Mutating a minibinder against the DMP19 C-terminal domain-containing protein

The target was the DNA mimic protein DMP19 C-terminal domain-containing protein from Actinomycetes.

Target sequence: MWTGYSAFGEADRSGLPVGQQRLYAVLDLRQEVNSGGFDSYFRYWGGDTAEIALDALPGLLGDEWAGLLRDAMSLMGTPYPRASDDRAAMLDAGDFDDAFAALDDRLYRLEAVDDVDGRLTAHSY

Starting binder sequence: MLSPHEQFRRRLYEYRARLEAAPPDSPEWRELAAEIARLIAEAPDPAERRNLRRFAKRWLGRP

All structures and binding effects described here were predicted by computation, and none was measured.

The first mutant, H5K/Y13D, showed a loss in predicted binding relative to the starting design. In the binder's first helix, His5 had hydrogen-bonded to target Glu32 and rested against Tyr44, while binder Tyr13 lay against target Gln31. The mutant could not be placed reliably on the target. Losing either ring may have mattered, as may bringing an aspartate toward an acidic surface.

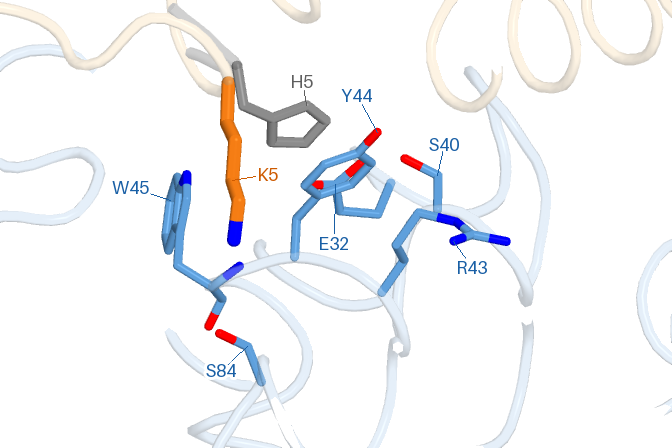
H5K laid onto the earlier pose near target Glu32 and Tyr44, with the old side chain gray, the new one orange and target residues blue. Throughout, dashed lines are the polar contacts of just the one model drawn; the discussion ignores those that don't recur across predictions.

R16E/F55D greatly weakened predicted binding. Binder Arg16 had only grazed target Asn34, whereas Phe55, in the binder's third helix, sat against target Ser35. No dependable complex emerged. Both mutations added negative charge and one removed an aromatic surface, either of which could have hurt.

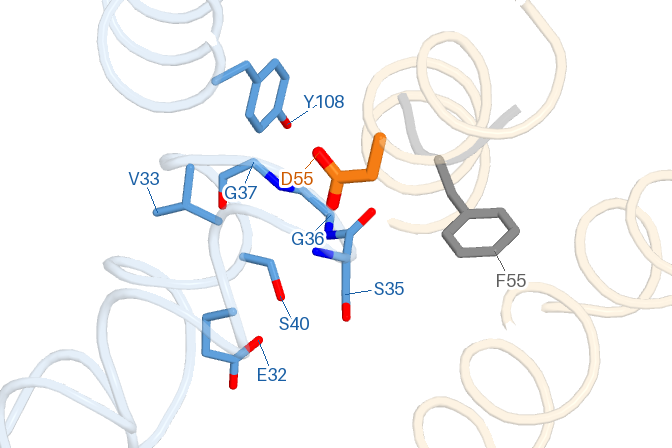
F55D laid onto the earlier pose near target Ser35, Gly36 and Tyr108.

With R58Y/W59N, predicted affinity fell sharply. Binder Arg58 had hydrogen-bonded to target Asn34 and leaned on Tyr108, and binder Trp59 had bonded to the Asn34 backbone. The replacements can also form hydrogen bonds but perhaps lacked the reach, although the mutant's placement was too uncertain to tell.

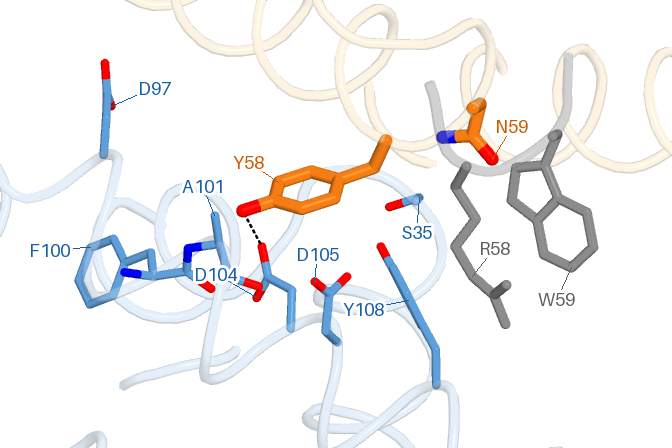
R58Y/W59N with target Ser35, Asp104, Asp105 and Tyr108.

For A47Y/N51L, the computed result was a large loss of binding. Binder Ala47 had touched target Arg43, and binder Asn51 had sat against target Gly36. There was no convincing arrangement for the mutant. Tyrosine may have crowded a spot suited to alanine, or leucine may have been a poor match for the polar surroundings.

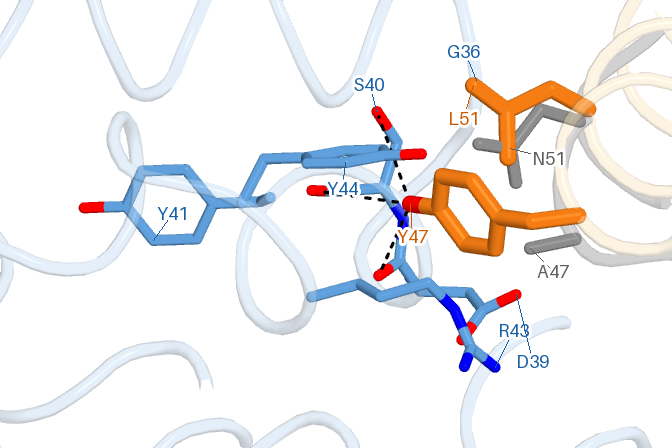
A47Y/N51L with target Gly36, Asp39, Arg43 and Tyr44.

R9P/F55L severely weakened modelled binding. Binder Arg9 had formed a salt bridge with target Glu32, hydrogen-bonded to Tyr5 and lain against Gln31 and Trp45. Proline offers no charge and tends to disrupt helices, which plausibly explained why no clear binding mode remained. Loss of the binder's Phe55 ring could also have contributed.

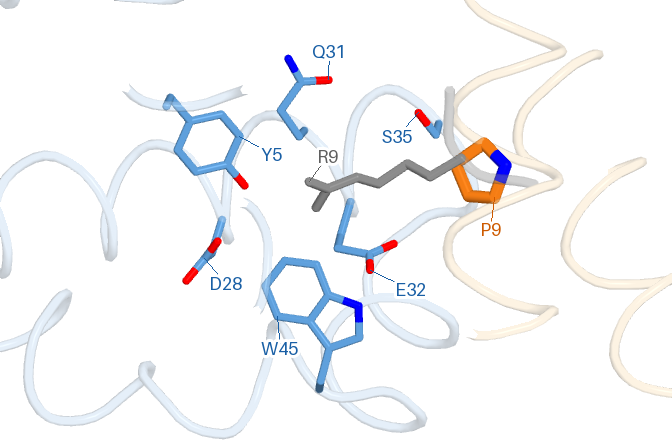
R9P laid onto the earlier pose near target Tyr5, Gln31, Glu32 and Trp45.

When the binder carried M1G/N51Q, its predicted affinity rose, and this became the best design so far. Binder position 1 made no lasting contact in either form. Binder Gln51 kept the contact with target Gly36, reached Ser40 and Tyr44, and hydrogen-bonded to Asp39 and Tyr44. The extra methylene probably brought the amide within range of these partners, though N51Q was not tested alone.

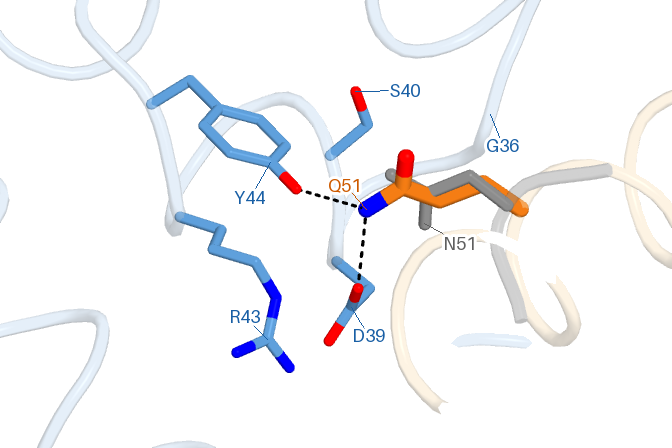
N51Q with target Gly36, Asp39, Ser40 and Tyr44.

The prediction for H5M/R9L/R58K was a large loss relative to the best design so far. Binder His5 and Arg9 had both engaged target Glu32, and their hydrophobic replacements could offer its carboxylate neither a hydrogen bond nor a countercharge. Binder Lys58 also lacked arginine's flat guanidinium group for target Asn34 and Tyr108. The modelled complex was unreliable, so these explanations remained inferences.

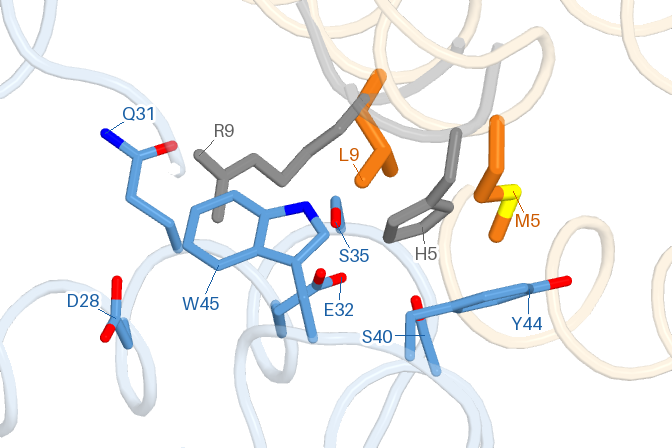
H5M/R9L laid onto the earlier pose near target Gln31, Glu32, Tyr44 and Trp45.

E20Q/K57H strengthened predicted binding, and both mutations were kept. Binder position 20 had no persistent partner before or after. Neither had binder Lys57, but His57 hydrogen-bonded to target Asp105. The shorter, less flexible side chain may have presented its donor more steadily to that carboxylate.

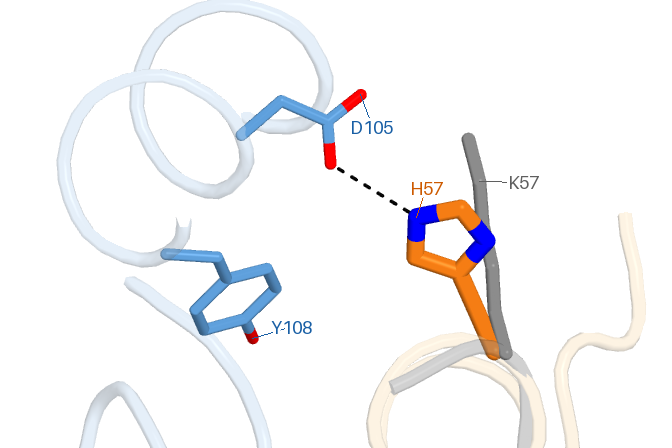
K57H with target Asp105 and Tyr108.

With P23E/P24R, expected affinity held about steady, and the pair was not adopted. Both positions lay in a binder loop away from the target, and neither the prolines nor their charged replacements joined the interface.

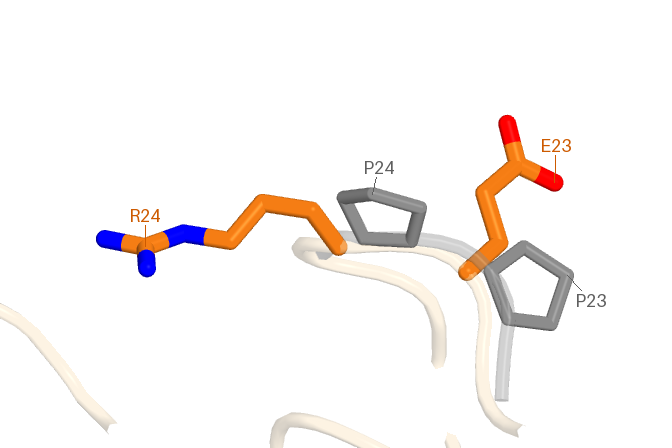
P23E/P24R, with no target residue near enough to draw.

For R16A/P44A, the computed result was a gain, making it the best design so far. Binder Ala16 gave up arginine's glancing contact with target Asn34, and binder loop position 44 stayed out of the interface. Elsewhere, binder Arg9 lost its contact with target Trp45, and binder Gln51 its contact with target Ser40. These contacts did not explain the improvement.

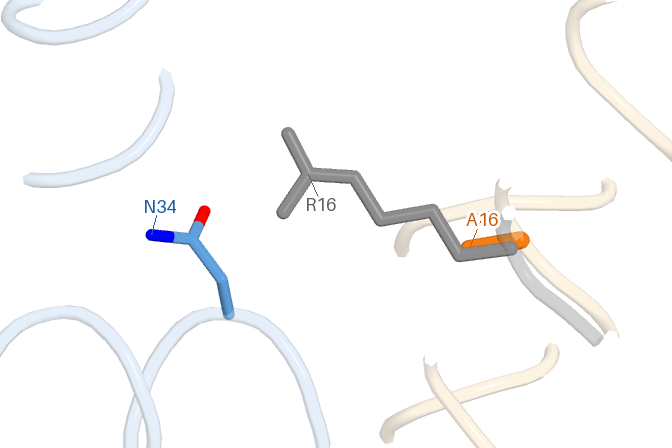
R16A beside target Asn34.

E6Y/Y13E/R58V greatly weakened predicted binding and left the binder's position unresolved. Binder Glu6 had sat near the like-charged target Glu10, so replacing it might have relieved repulsion. However, binder Tyr13 had bonded to the backbone of target Gln31 and touched Ser35, and valine could not reproduce the hydrogen bond from binder Arg58 to target Asn34. The new acid at position 13 and the loss of Arg58 were both plausible causes.

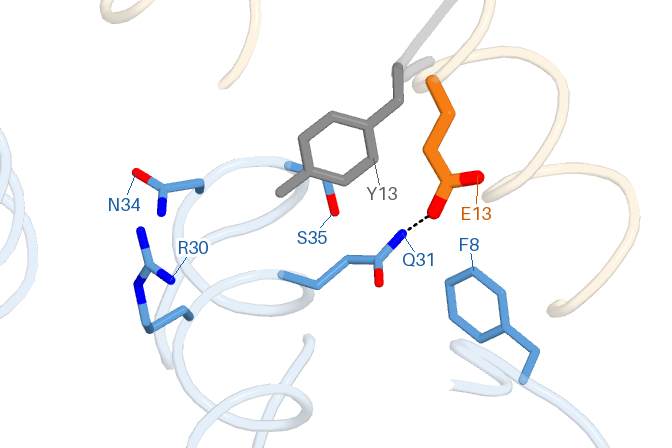
Y13E with target Gln31, Asn34 and Ser35.

When the binder carried Y15F/P23E, its predicted affinity fell. Neither position engaged the target consistently, and the only gain was renewed contact between binder Gln51 and target Ser40, so the interface offered no explanation. P23E had been tolerated alongside P24R, which pointed tentatively to the lost hydroxyl of binder Tyr15.

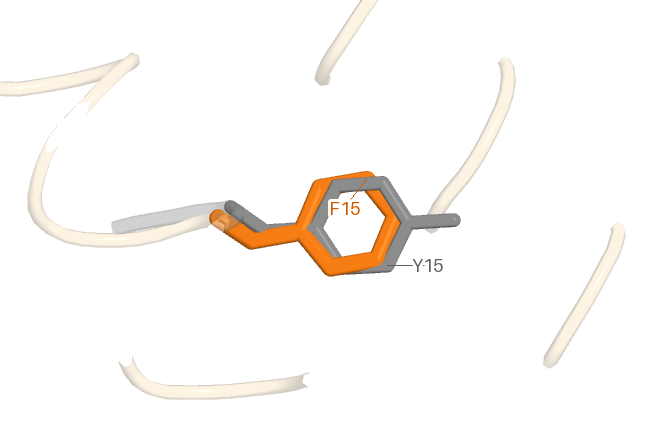
Y15F, with no target residue near enough to draw.

The modelled result for S3T/R54F was a large loss, with no trustworthy complex. Binder Ser3 had hydrogen-bonded to target Glu10, while binder Arg54 lay against target Gly36 and Ala101 and formed a salt bridge with Asp104. Threonine retains a hydroxyl, so removing the positive charge seemed the likelier cause.

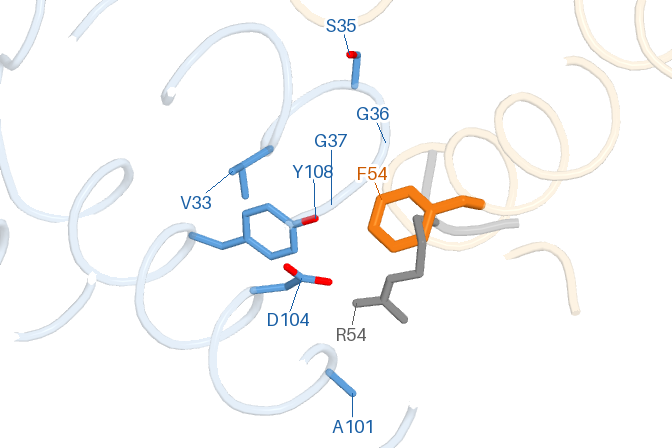
R54F with target Gly36, Ala101, Asp104 and Tyr108.

E6V/W59Y left predicted binding about as it was and was not carried forward. Binder Val6 touched target Glu10 without the charge conflict, and binder Tyr59 preserved the hydrogen bond to the target's Asn34 backbone, suggesting that another aromatic donor could serve there. Binder Arg58 gained close contact with Asn34, while binder Ser3 lost its backbone bond to Glu10, so small effects may have cancelled.

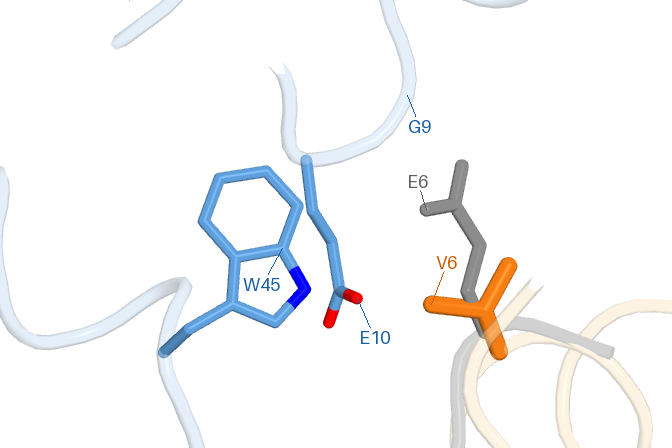
E6V with target Gly9, Glu10 and Trp45.

With Y13N/E48Q/Q51H, predicted affinity rose, and all three mutations were kept. By this stage binder Gln51 had retained only its contact with target Gly36. His51 nestled against target Ser35, Gly36 and Ser40, hydrogen-bonding to the serines and the glycine backbone, and a backbone-to-backbone bond formed between binder Phe55 and Ser35. Binder Asn13 gave up tyrosine's contacts, so that ring was evidently dispensable here. E48Q made no lasting contact but removed a negative charge. The fit of the compact, polar imidazole was the most visible explanation, though it was not isolated.

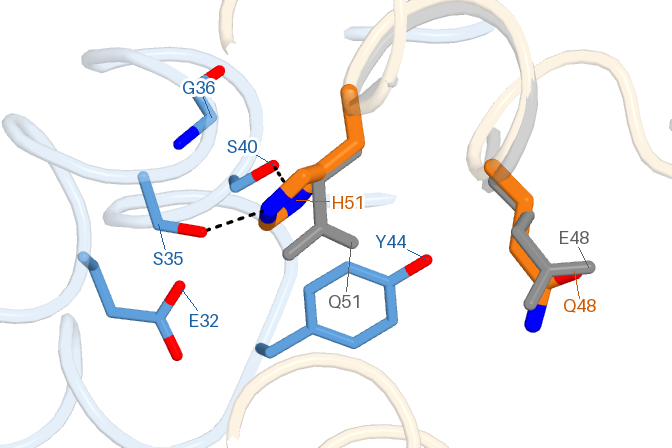
E48Q/Q51H with target Ser35, Gly36 and Ser40.

For L2F/R54K, the prediction was parity with the best design so far, which stayed unchanged. Binder Phe2 lost leucine's faint contact with target Glu10. Binder Lys54 kept the salt bridge to target Asp104, lost the one to Asp105, and traded Ala101 for Gly37 and Tyr108. Binder Glu6 also gained a hydrogen bond to target Trp45. A positive charge near Asp104 seemed to matter more than which side chain supplied it.

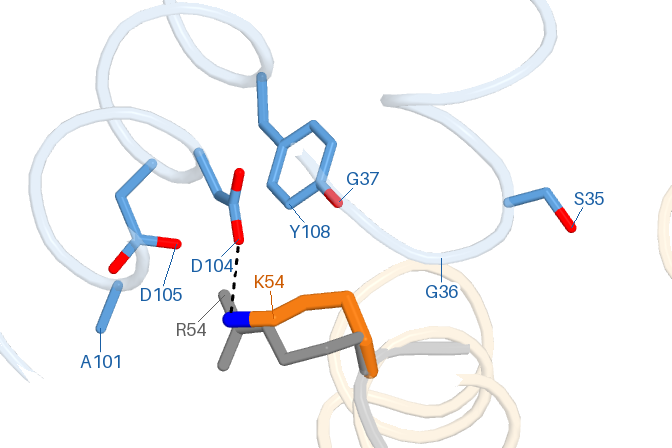
R54K with target Gly36, Gly37, Asp104, Asp105 and Tyr108.

H51Q/H57K, which restored two earlier residues, greatly weakened computed binding. Binder Gln51 touched only target Gly36, and the histidine's hydrogen bonds disappeared, along with the backbone bond from binder Phe55 to target Ser35. Binder Lys57 did form a salt bridge with target Asp105 this time. Position 51 therefore probably bore much of the loss, although histidine at 57 had also accompanied an earlier gain.

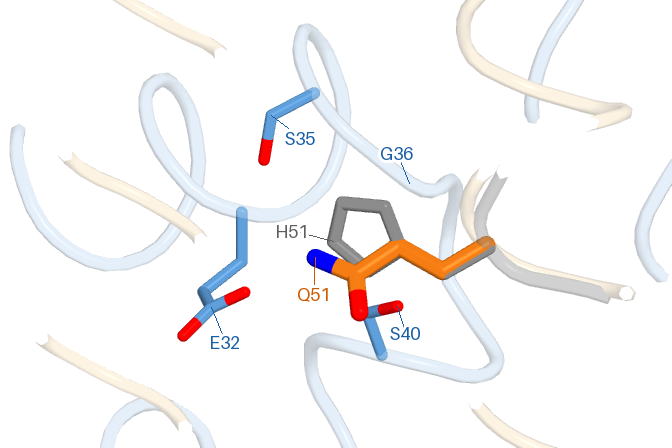
H51Q with target Glu32, Ser35, Gly36 and Ser40.

When the binder carried H5R/R9N, its expected affinity fell. Binder Arg5 took over the salt bridge to target Glu32 and stayed against Tyr44. The short binder Asn9 hydrogen-bonded to Glu32 but lost arginine's contacts with target Gln31 and Ser35, and binder Arg54 fitted less closely against target Asp104. Moving the charge by one helical turn apparently did not replace everything Arg9 had supplied.

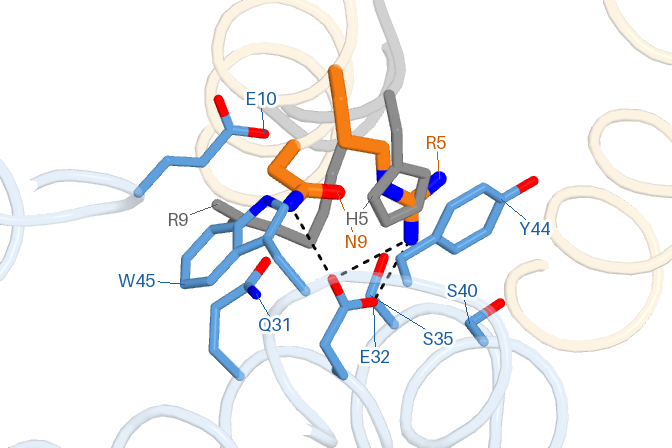
H5R/R9N with target Gln31, Glu32, Ser35 and Tyr44.

For R9N/R54W, the predicted result was a large loss. Binder Asn9 hydrogen-bonded to target Glu32 and Ser35, and binder Trp54 lay along target residues Asn34 to Gly37 and bonded to Asp104, but the salt bridges at both positions were gone. The binder shifted, separating its Ala47 from target Arg43, loosening its Arg50 from target Asp39 and breaking the bond from its His51 to target Ser40. Neutral hydrogen bonds appeared to be poor substitutes for the charge pairs, and the bulky indole may have forced the shift.

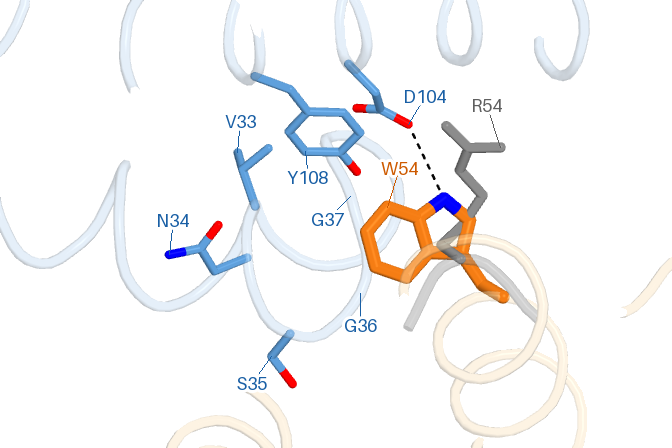
R54W with target Asn34, Ser35, Gly36, Gly37 and Asp104.

The best design overall carried M1G/Y13N/R16A/E20Q/P44A/E48Q/N51H/K57H. It was predicted to bind far better than the starting design, with a confidently modelled interface.

Final binder sequence: GLSPHEQFRRRLNEYAARLQAAPPDSPEWRELAAEIARLIAEAADPAQRRHLRRFAHRWLGRP

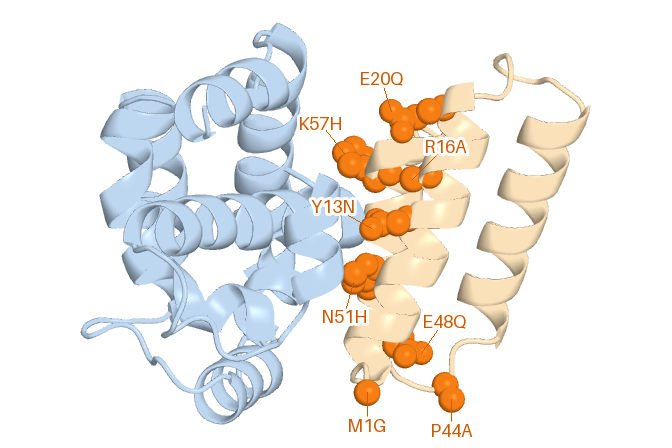
The whole final complex, with the target pale blue, the binder pale orange and side chains that differ from the start as orange spheres.

Taken together, the predictions favored a binder that met this target's acidic groups with positive charge, and its serines and exposed backbone with hydrogen bonds. On the binder's first helix, that meant His5 and Arg9 around target Glu32. On the third, it meant histidine at 51 against target Ser35, Gly36 and Ser40, arginine or lysine at 54 for target Asp104, and histidine at 57 for target Asp105. Binder Arg58 and an aromatic donor at 59, tryptophan or tyrosine, suited target Asn34. Binder Arg10 bonded to the backbone of target Ser6, and binder Arg50 paired with target Asp39 and Asp97, but neither was varied.

The predictions disfavored mutants that replaced binder Arg9 or Arg58, put acids at 13, 16 or 55, placed an aromatic ring at 54, gave up Phe55, or combined a bulky residue at 47 with a hydrophobic one at 51. Because every mutant carried more than one mutation, these preferences were inferences, firmest where different mutants agreed.